Side-chain replacements in a minibinder for a TRASH domain protein

The target is the TRASH transcription regulator C-terminal prokaryotic domain-containing protein from Pseudobdellovibrionaceae.

Target sequence: MKLLIMIITTFLLSAVSQAANWKIVPNKEVCMVNETHFARPQIAVPVDGKIYYGCCDNCKKTLSENASARMAKDALTGKSLDKARAVIAANPAGHVLYFESKRNFEQFMKRPDQNKN

Starting binder sequence: DPEYEEERFSERIAALFYYYYAELLKLLRELQRAIRKAKGSPKREELLDAFHGFKKQVKIFANMYENGEYKDPKALEADYEHIRENIRQVLRRV

Predicted starting complex, target first:
């Protein structure tokens, strides 16, 4: 009885801490101009040997012509990164975060108040 | 008949868009009501963040329609179903 109660309590606390809902998504499912996730492939935009993704013809033009539209900041470290090489996380509401690596995403998920920023 | 086929898709896309958009607005209102009921709960802040994200997605959906970016009813439906299902999933947890 005591062991079962401890196991249930620990499992419930772990479930609450996993409620952040951020998950790594394929880069091709992200509109990199509107900064949102859709569950379908976006339009591939090749630029200088790299592939970016946009949801519309204007997004294609923006990614092709504007170097700043192709850059993001790592949500953990604040360092600039290229969206074509990013690890991208999304939540169910379509918010996106960019990371230089999967390890940075995993460290971000371990922070107190991980969804404040 | 590419001109005829394009006109036919345009009319179909318009009819579907207005139906889908109205349904998404109903779901956003349901979520807004759930947020009001969550007063004083830590869940309320999570629901507010989700609501703002869904509002953004619905705005992008509407802007894409208004800018003529939906040339195929299947892409319109896929984006609608994605947003709808995600809102409904959040609502089922309240």
């Amino acid at each position: 009885m005591k062991l079962l109660i401890m196991i249930i309590t620990t499992f419930l606390l772990s479930a609450v801490s996993q409620a952040a809902n951020w998950k790594i998504v394929p880069n091709k499912e992200v509109c990199m101009v509107n900064e949102t996730h859709f569950a379908r492939p976006q339009i591939a935009v090749p630029v200088d040997g790299k592939i970016y993704y946009g949801c519309c013809d204007n997004c294609k033009k923006t990614l092709s012509e504007n170097a700043s539209a192709r850059m993001a900041k790592d949500a953990l470290t604040g360092k600039s990164l290229d969206k074509a090489r990013a690890v991208i996380a999304a939540n169910p509401a379509g918010h996106v975060l960019y990371f230089e690596s999967k390890r940075n995403f995993e460290q971000f998920m371990k922070r107190p108040d991980q969804n404040k920023n | 008949d590419p001109e005829y086929e394009e006109e036919r898709f345009s009319e179909r896309i318009a009819a579907l868009f207005y139906y889908y958009y109205a349904e998404l607005l109903k779901l956003l209102r349901e979520l807004q009501r759930a947020i009001r009921k969550a007063k004083g709960s830590p869940k309320r802040e999570e629901l507010l963040d989700a609501f703002h994200g869904f509002k953004k997605q619905v705005k992008i959906f509407a802007n894409m329609y208004e800018n003529g970016e939906y040339k195929d009813p299947k892409a319109l439906e896929a984006d609608y179903e994605h947003i709808r299902e995600n809102i409904r999933q959040v609502l089922r947890r309240v």

All structures here are computed predictions, and the outcomes are evaluated at their modelled interfaces rather than measured.

Mutant 1. Lys71→Arg makes no appreciable predicted difference, so the starting binder remains the current lead, the design on which each mutant is built and against which it is compared. Lys71 sits in a binder loop and only grazes the target's Asp57. Arginine keeps the positive charge but finds no steady partner, suggesting that this position contributes little.

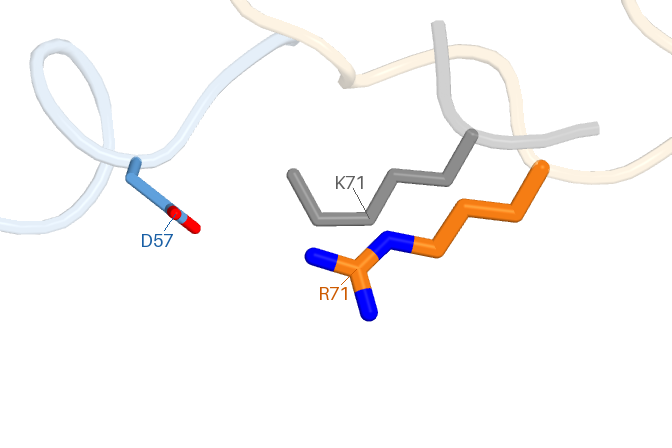
Lys71→Arg beside the target's Asp57, with the old side chain gray, the new one orange and target residues blue. Throughout, dashed lines are the polar contacts of just the one model drawn; only those that persist from model to model count as bonds in the text.

Mutant 2. Gly53→Ala brings a predicted loss. In the binder's second helix, Gly53 lies lightly against the target's Ala93 and His95. The added methyl group packs on His95, and the binder's Met64 reaches the target's Phe38. However, binder Lys56 and Gln57 lose their hydrogen bonds to target Asn34 and Thr36, respectively, and binder Ile83 leaves Phe38. Even a small side chain here may disturb how the helix sits.

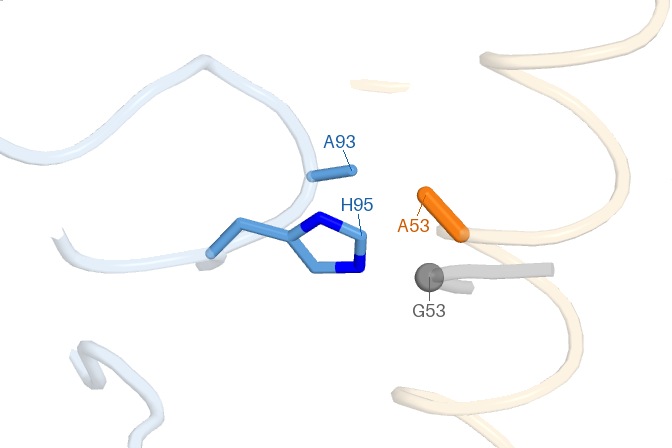
Gly53→Ala with the target's Ala93 and His95.

Mutant 3. Gln57→Glu + Met64→Leu, both in the second helix, is a predicted loss. Gln57 hydrogen-bonds to the target's Thr36 and the backbone of His37. Glutamate still packs on target Ala93 and Gly94 but makes neither bond, perhaps because it lacks the amide's hydrogen donor. Leu64 rests on target Cys55 as methionine does, while binder Ile83 loses touch with target Phe38. The missing bonds are a plausible cause, but neither replacement is tested alone.

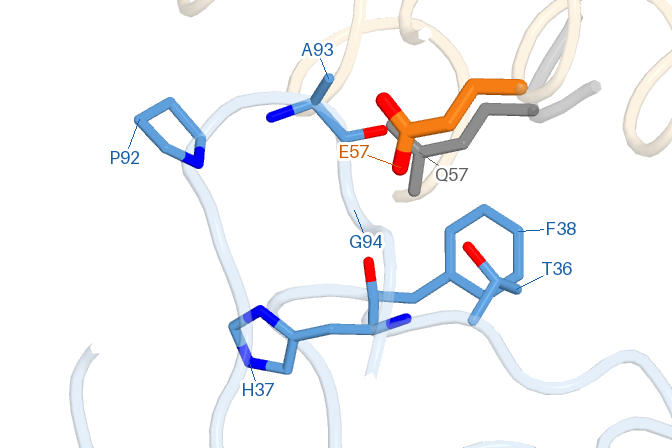
Gln57→Glu among the target's Thr36, His37, Phe38, Pro92, Ala93 and Gly94.

Mutant 4. Ile60→Met produces a predicted loss. From the second helix, isoleucine packs against the target's Asn34, Thr36 and Phe38. With methionine, the binder cannot be placed with confidence, so there are no new contacts to interpret. A compact, branched side chain may fit this patch better than a long, flexible one.

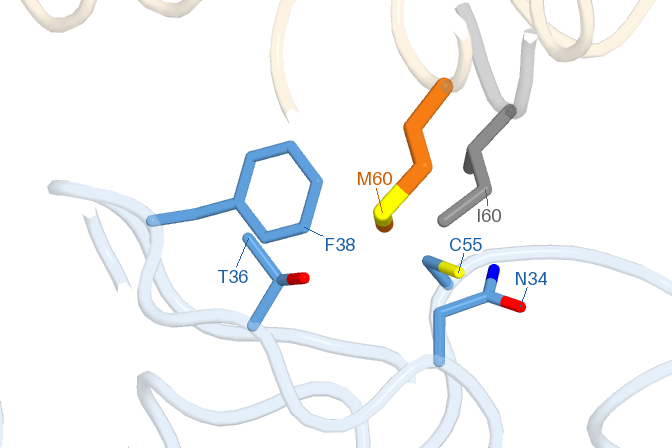
Ile60→Met near the target's Asn34, Thr36, Phe38 and Cys55.

Mutant 5. For Lys56→His + Ile83→Ala, the prediction is a loss. Lysine reaches from the second helix to hydrogen-bond with the target backbone at Asn34 and Glu35, whereas the shorter histidine only brushes Asn34 and Thr36. In the third helix, alanine gives up isoleucine's packing on target Phe38. The binder's Gln57 also loses both hydrogen bonds, and its Ile60 comes off target Thr36. Either replacement could be responsible.

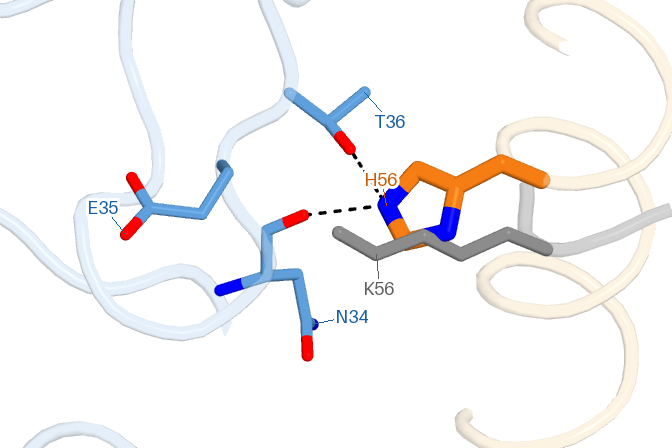
Lys56→His beside the target's Asn34, Glu35 and Thr36.

Mutant 6. Gln57→Glu + Glu69→Asp causes a large predicted loss. In the current lead, Gln57 bonds to target Thr36 and His37, while the loop residue Glu69 packs on target Cys56 and hydrogen-bonds to the backbone of Asp57. The mutant has no reliable bound arrangement. Losing an amide at one site and shortening a side chain at another may weaken two attachments at once, though their shares cannot be separated.

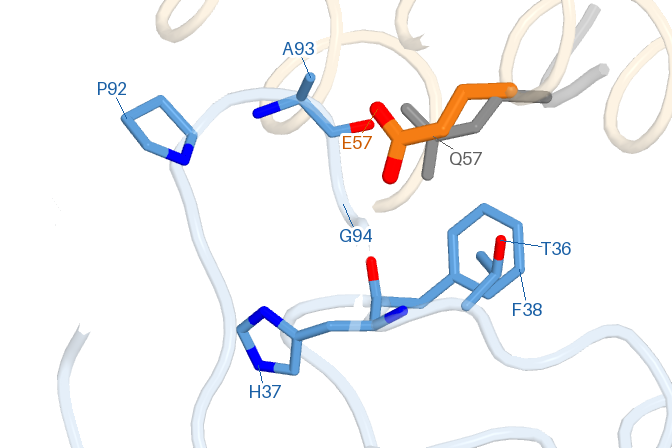
Gln57→Glu with the target's Thr36, His37, Phe38, Pro92, Ala93 and Gly94.

Mutant 7. A predicted loss follows Gly53→Gln. Like alanine, glutamine packs on the target's His95, and binder Met64 again reaches target Phe38. Binder Gln57 gains a bond to the target's Ala93 backbone but drops the one to Thr36, and binder Lys56 again lets go of target Asn34. Two quite different side chains disrupt the same bonds, which suggests that glycine helps by leaving room.

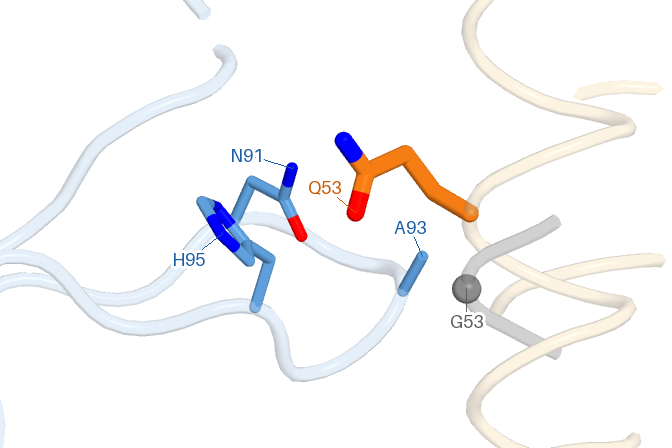
Gly53→Gln near the target's Asn91, Ala93 and His95.

Mutant 8. Glu69→Arg comes out as a predicted loss. Glu69 lies close to the target's similarly charged Asp57, so reversing its charge looks attractive on paper. Yet the arginine mutant has no dependable placement on the target. Glutamate's bond to the Asp57 backbone and its packing on target Cys56 may be worth more than the repulsion costs.

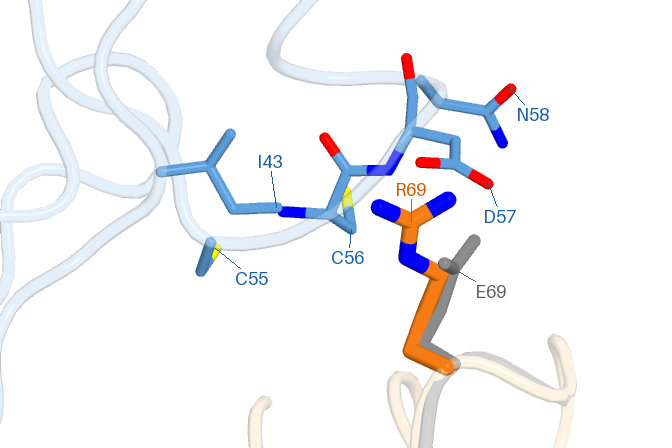
Glu69→Arg, laid onto the current lead's pose, with the target's Ile43, Cys55, Cys56, Asp57 and Asn58.

Mutant 9. Glu46→Trp leaves the prediction essentially unchanged, and the current lead stays. Glutamate, in the second helix, hydrogen-bonds to the target's Asn21, while tryptophan merely skims the target's Gln18. The bond appears dispensable, and the large ring finds no surface to settle on.

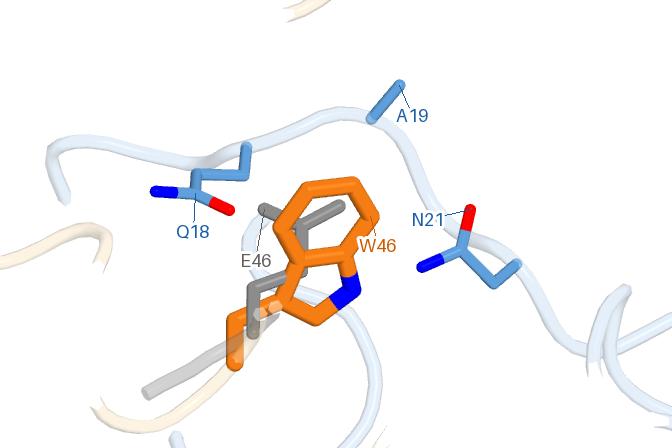
Glu46→Trp beside the target's Gln18, Ala19 and Asn21.

Mutant 10. With Asn86→Ala, the binder takes a predicted loss. Asn86, in the third helix, both packs on the target's Pro92 and hydrogen-bonds to its backbone. Alanine cannot make that bond and hardly reaches the proline. Binder Gln57 also trades its bonds to target Thr36 and His37 for one to the Ala93 backbone, and binder Asp79 slips off target Phe38. Asparagine therefore seems to steady contacts beyond its own.

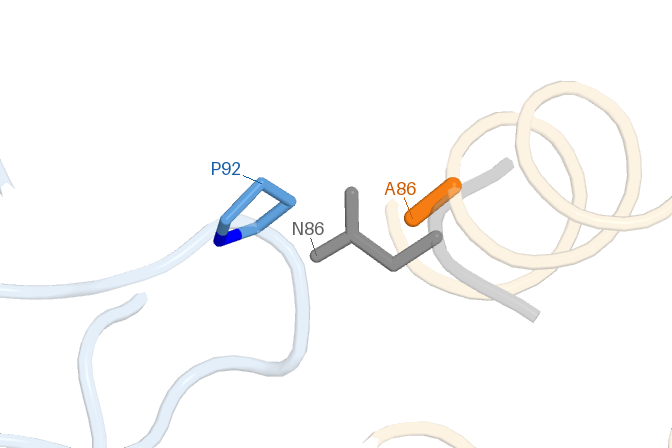
Asn86→Ala with the target's Pro92.

Mutant 11. Lys56→Arg delivers a large predicted gain and becomes the current lead. Lysine bonds to the target backbone at both Asn34 and Glu35. Arginine keeps the Glu35 bond and adds packing on target His95, and binder Glu69 no longer sits close to the negative charge of target Asp57. Arginine's long reach and flat, donor-rich tip may suit a site offering both backbone oxygens and a ring.

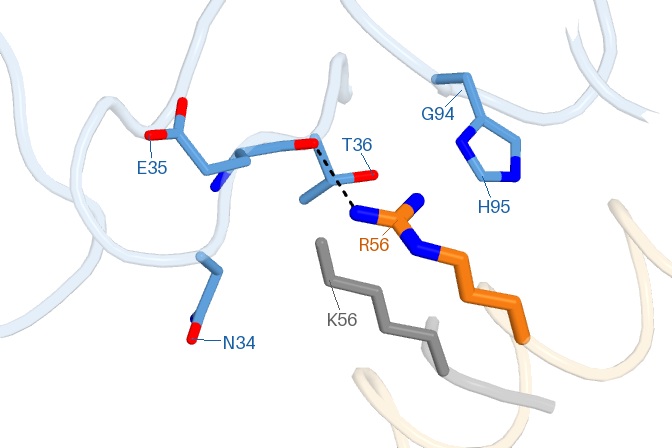
Lys56→Arg among the target's Asn34, Glu35, Thr36, Gly94 and His95.

Mutant 12. Arg56→Ala + Asp79→Trp results in a large predicted loss. Alanine removes the side chain that engages target Glu35 and His95. In the third helix, Asp79 packs on target Phe38 and Arg40 and forms a salt bridge with the latter, which bulky, neutral tryptophan cannot do. No trustworthy complex emerges, and either replacement, or both, could explain that.

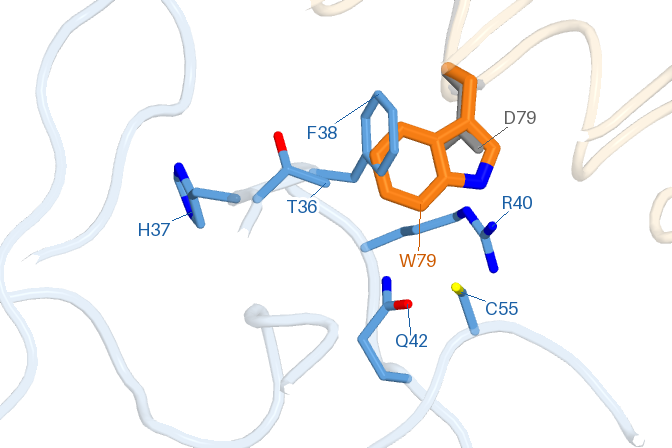
Asp79→Trp, laid onto the current lead's pose, with the target's Thr36, His37, Phe38, Arg40, Gln42 and Cys55.

Mutant 13. Asp49→Phe + Ile60→His is also a large predicted loss. In the second helix, Asp49 scarcely touches target Ser14, whereas Phe49 packs on target His95 and makes a backbone hydrogen bond with it. His60 exchanges isoleucine's packing on target Asn34 and Thr36 for Phe38 and Cys55, plus a bond to Gln42. The binder shifts, bringing its Met64 onto target Arg40. Its Arg56 abandons target Glu35 and His95 for Thr36, which its Gln57 releases. The new contacts apparently do not repay the displaced ones.

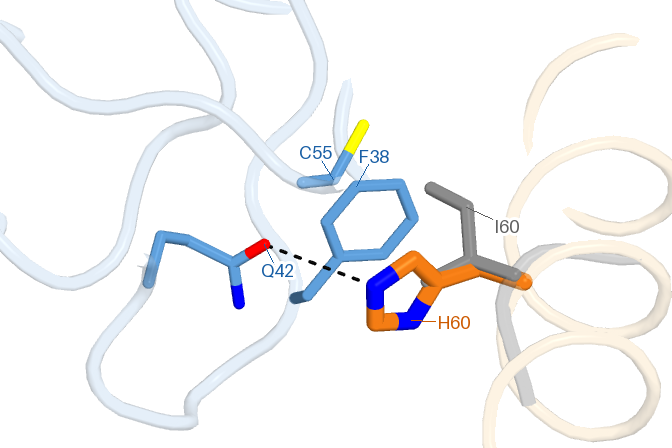
Ile60→His, with the old binder laid onto the new pose, near the target's Phe38, Gln42 and Cys55.

Mutant 14. Ala22→Pro + Ala50→Leu earns a predicted gain, and both replacements pass into the current lead. Position 22, in the first helix, has no steady target contact before or after. In the second helix, leucine packs on the target's Pro92, which alanine does not reach. Binder Glu46 recovers its bond to target Asn21, although binder Arg56 and Gln57 stop packing on target His95 and Ala93, respectively. Covering a nonpolar proline ring is a plausible benefit, but an indirect effect of Pro22 cannot be excluded.

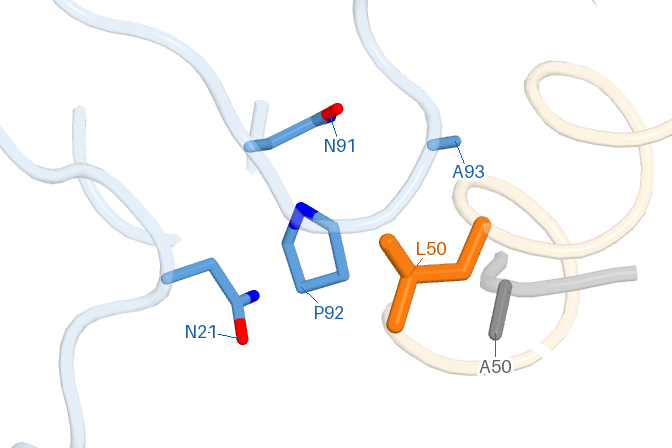
Ala50→Leu with the target's Asn21, Asn91, Pro92 and Ala93.

Mutant 15. A large predicted loss comes with Asp79→Met. Methionine still packs on the target's Phe38 but loses both the packing and the salt bridge with Arg40. Binder Ala75 also leaves Arg40, and binder Asn86 stops packing on target Pro92, while binder His82 gains a bond to the target's Ala39 backbone. This single replacement points to the charge pair as an anchor for the third helix, consistent with mutant 12.

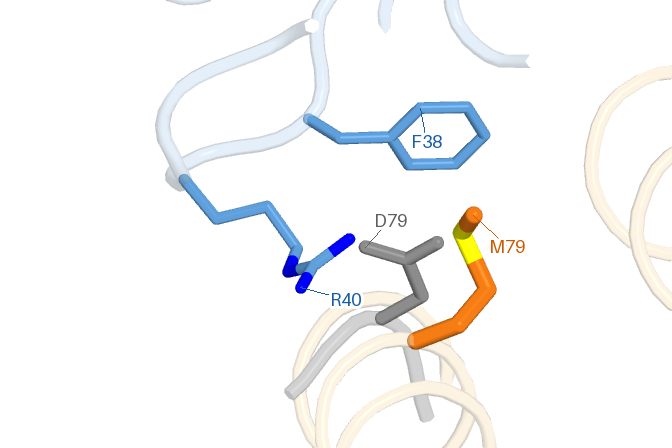
Asp79→Met beside the target's Phe38 and Arg40.

Mutant 16. Glu46→Lys + His82→Asp is predicted to be about neutral and is not carried forward. Lys46 swaps the hydrogen bond to target Asn21 for packing on it and a salt bridge with target Asp113. In the third helix, His82 bonds to the target's His37 backbone and packs on Phe38 and Ala39, whereas aspartate engages only Ala39, through packing and a backbone bond. Both positions may be tolerant, or their effects may cancel.

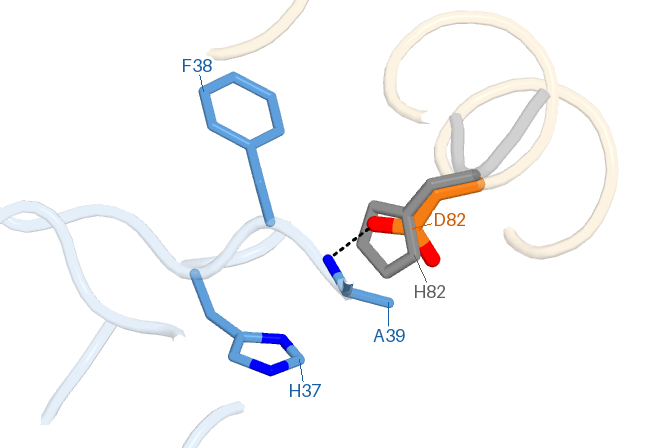
His82→Asp with the target's His37, Phe38 and Ala39.

Mutant 17. Asp49→Glu + Ala75→His yields no real predicted change, so the current lead stands. Asp49 grazes the target's Lys116 and Asn117, and glutamate grazes Asn115 instead. In the third helix, histidine packs on target Arg40 just as alanine does. Neither replacement adds a new kind of interaction, which may explain the result.

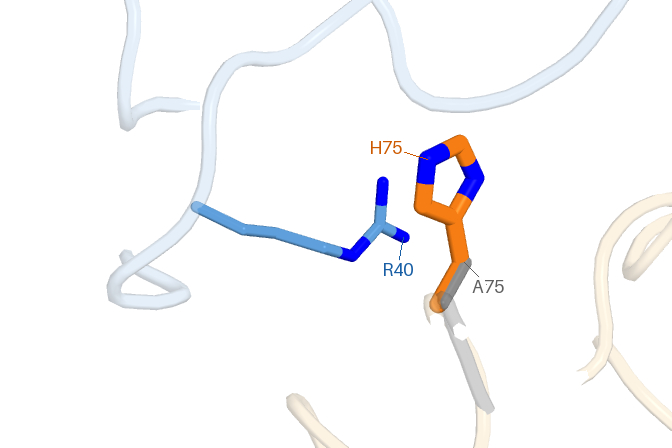
Ala75→His beside the target's Arg40.

The best design is mutant 14, which carries Ala22→Pro + Ala50→Leu + Lys56→Arg. It shows a large predicted gain over the start, and its interface is modelled with confidence.

Final binder sequence: DPEYEEERFSERIAALFYYYYPELLKLLRELQRAIRKAKGSPKREELLDLFHGFKRQVKIFANMYENGEYKDPKALEADYEHIRENIRQVLRRV

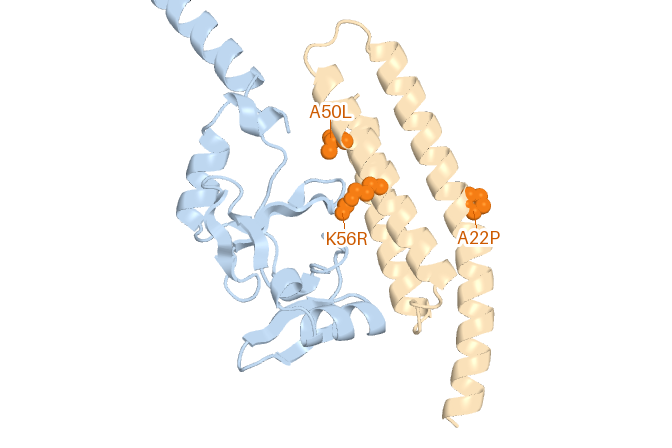
The final complex, with the target pale blue, the binder pale orange and side chains that differ from the start as orange spheres.

The predictions favor a binder whose second and third helices grip the target's Asn34–Arg40 loop and the surface around Pro92. On the second helix, they favor arginine at 56 for bonding to the loop's backbone, at Asn34 in the final model. They also favor the amide of Gln57 for target Thr36 and His37, branched Ile60 against Asn34, Thr36 and Phe38, and glycine at 53 to leave room. Nonpolar Leu50 and Phe54 cover target Pro92, although Leu50 is tested only alongside Pro22 and Phe54 is never varied.

On the third helix, the predictions favor a negative charge at 79 opposite target Arg40 and the hydrogen-bonding Asn86 at target Pro92, with binder His82 and Ile83 packing on target Phe38. The binder's Met64 and Glu69 add contacts at target Cys55 and Cys56. Binder positions 46 and 71 accept the replacements tried, as do 49, 75 and 82 in certain pairs.

The replacements to avoid, on these predictions, are added bulk at 53, methionine at 60, arginine at 69, a neutral side chain at 79 and alanine at 86. Glutamate at 57 is suspect too, though it appears only in pairs. Throughout, new contacts tend to bring no predicted benefit when they cost the binder its hold on target Thr36 or Arg40.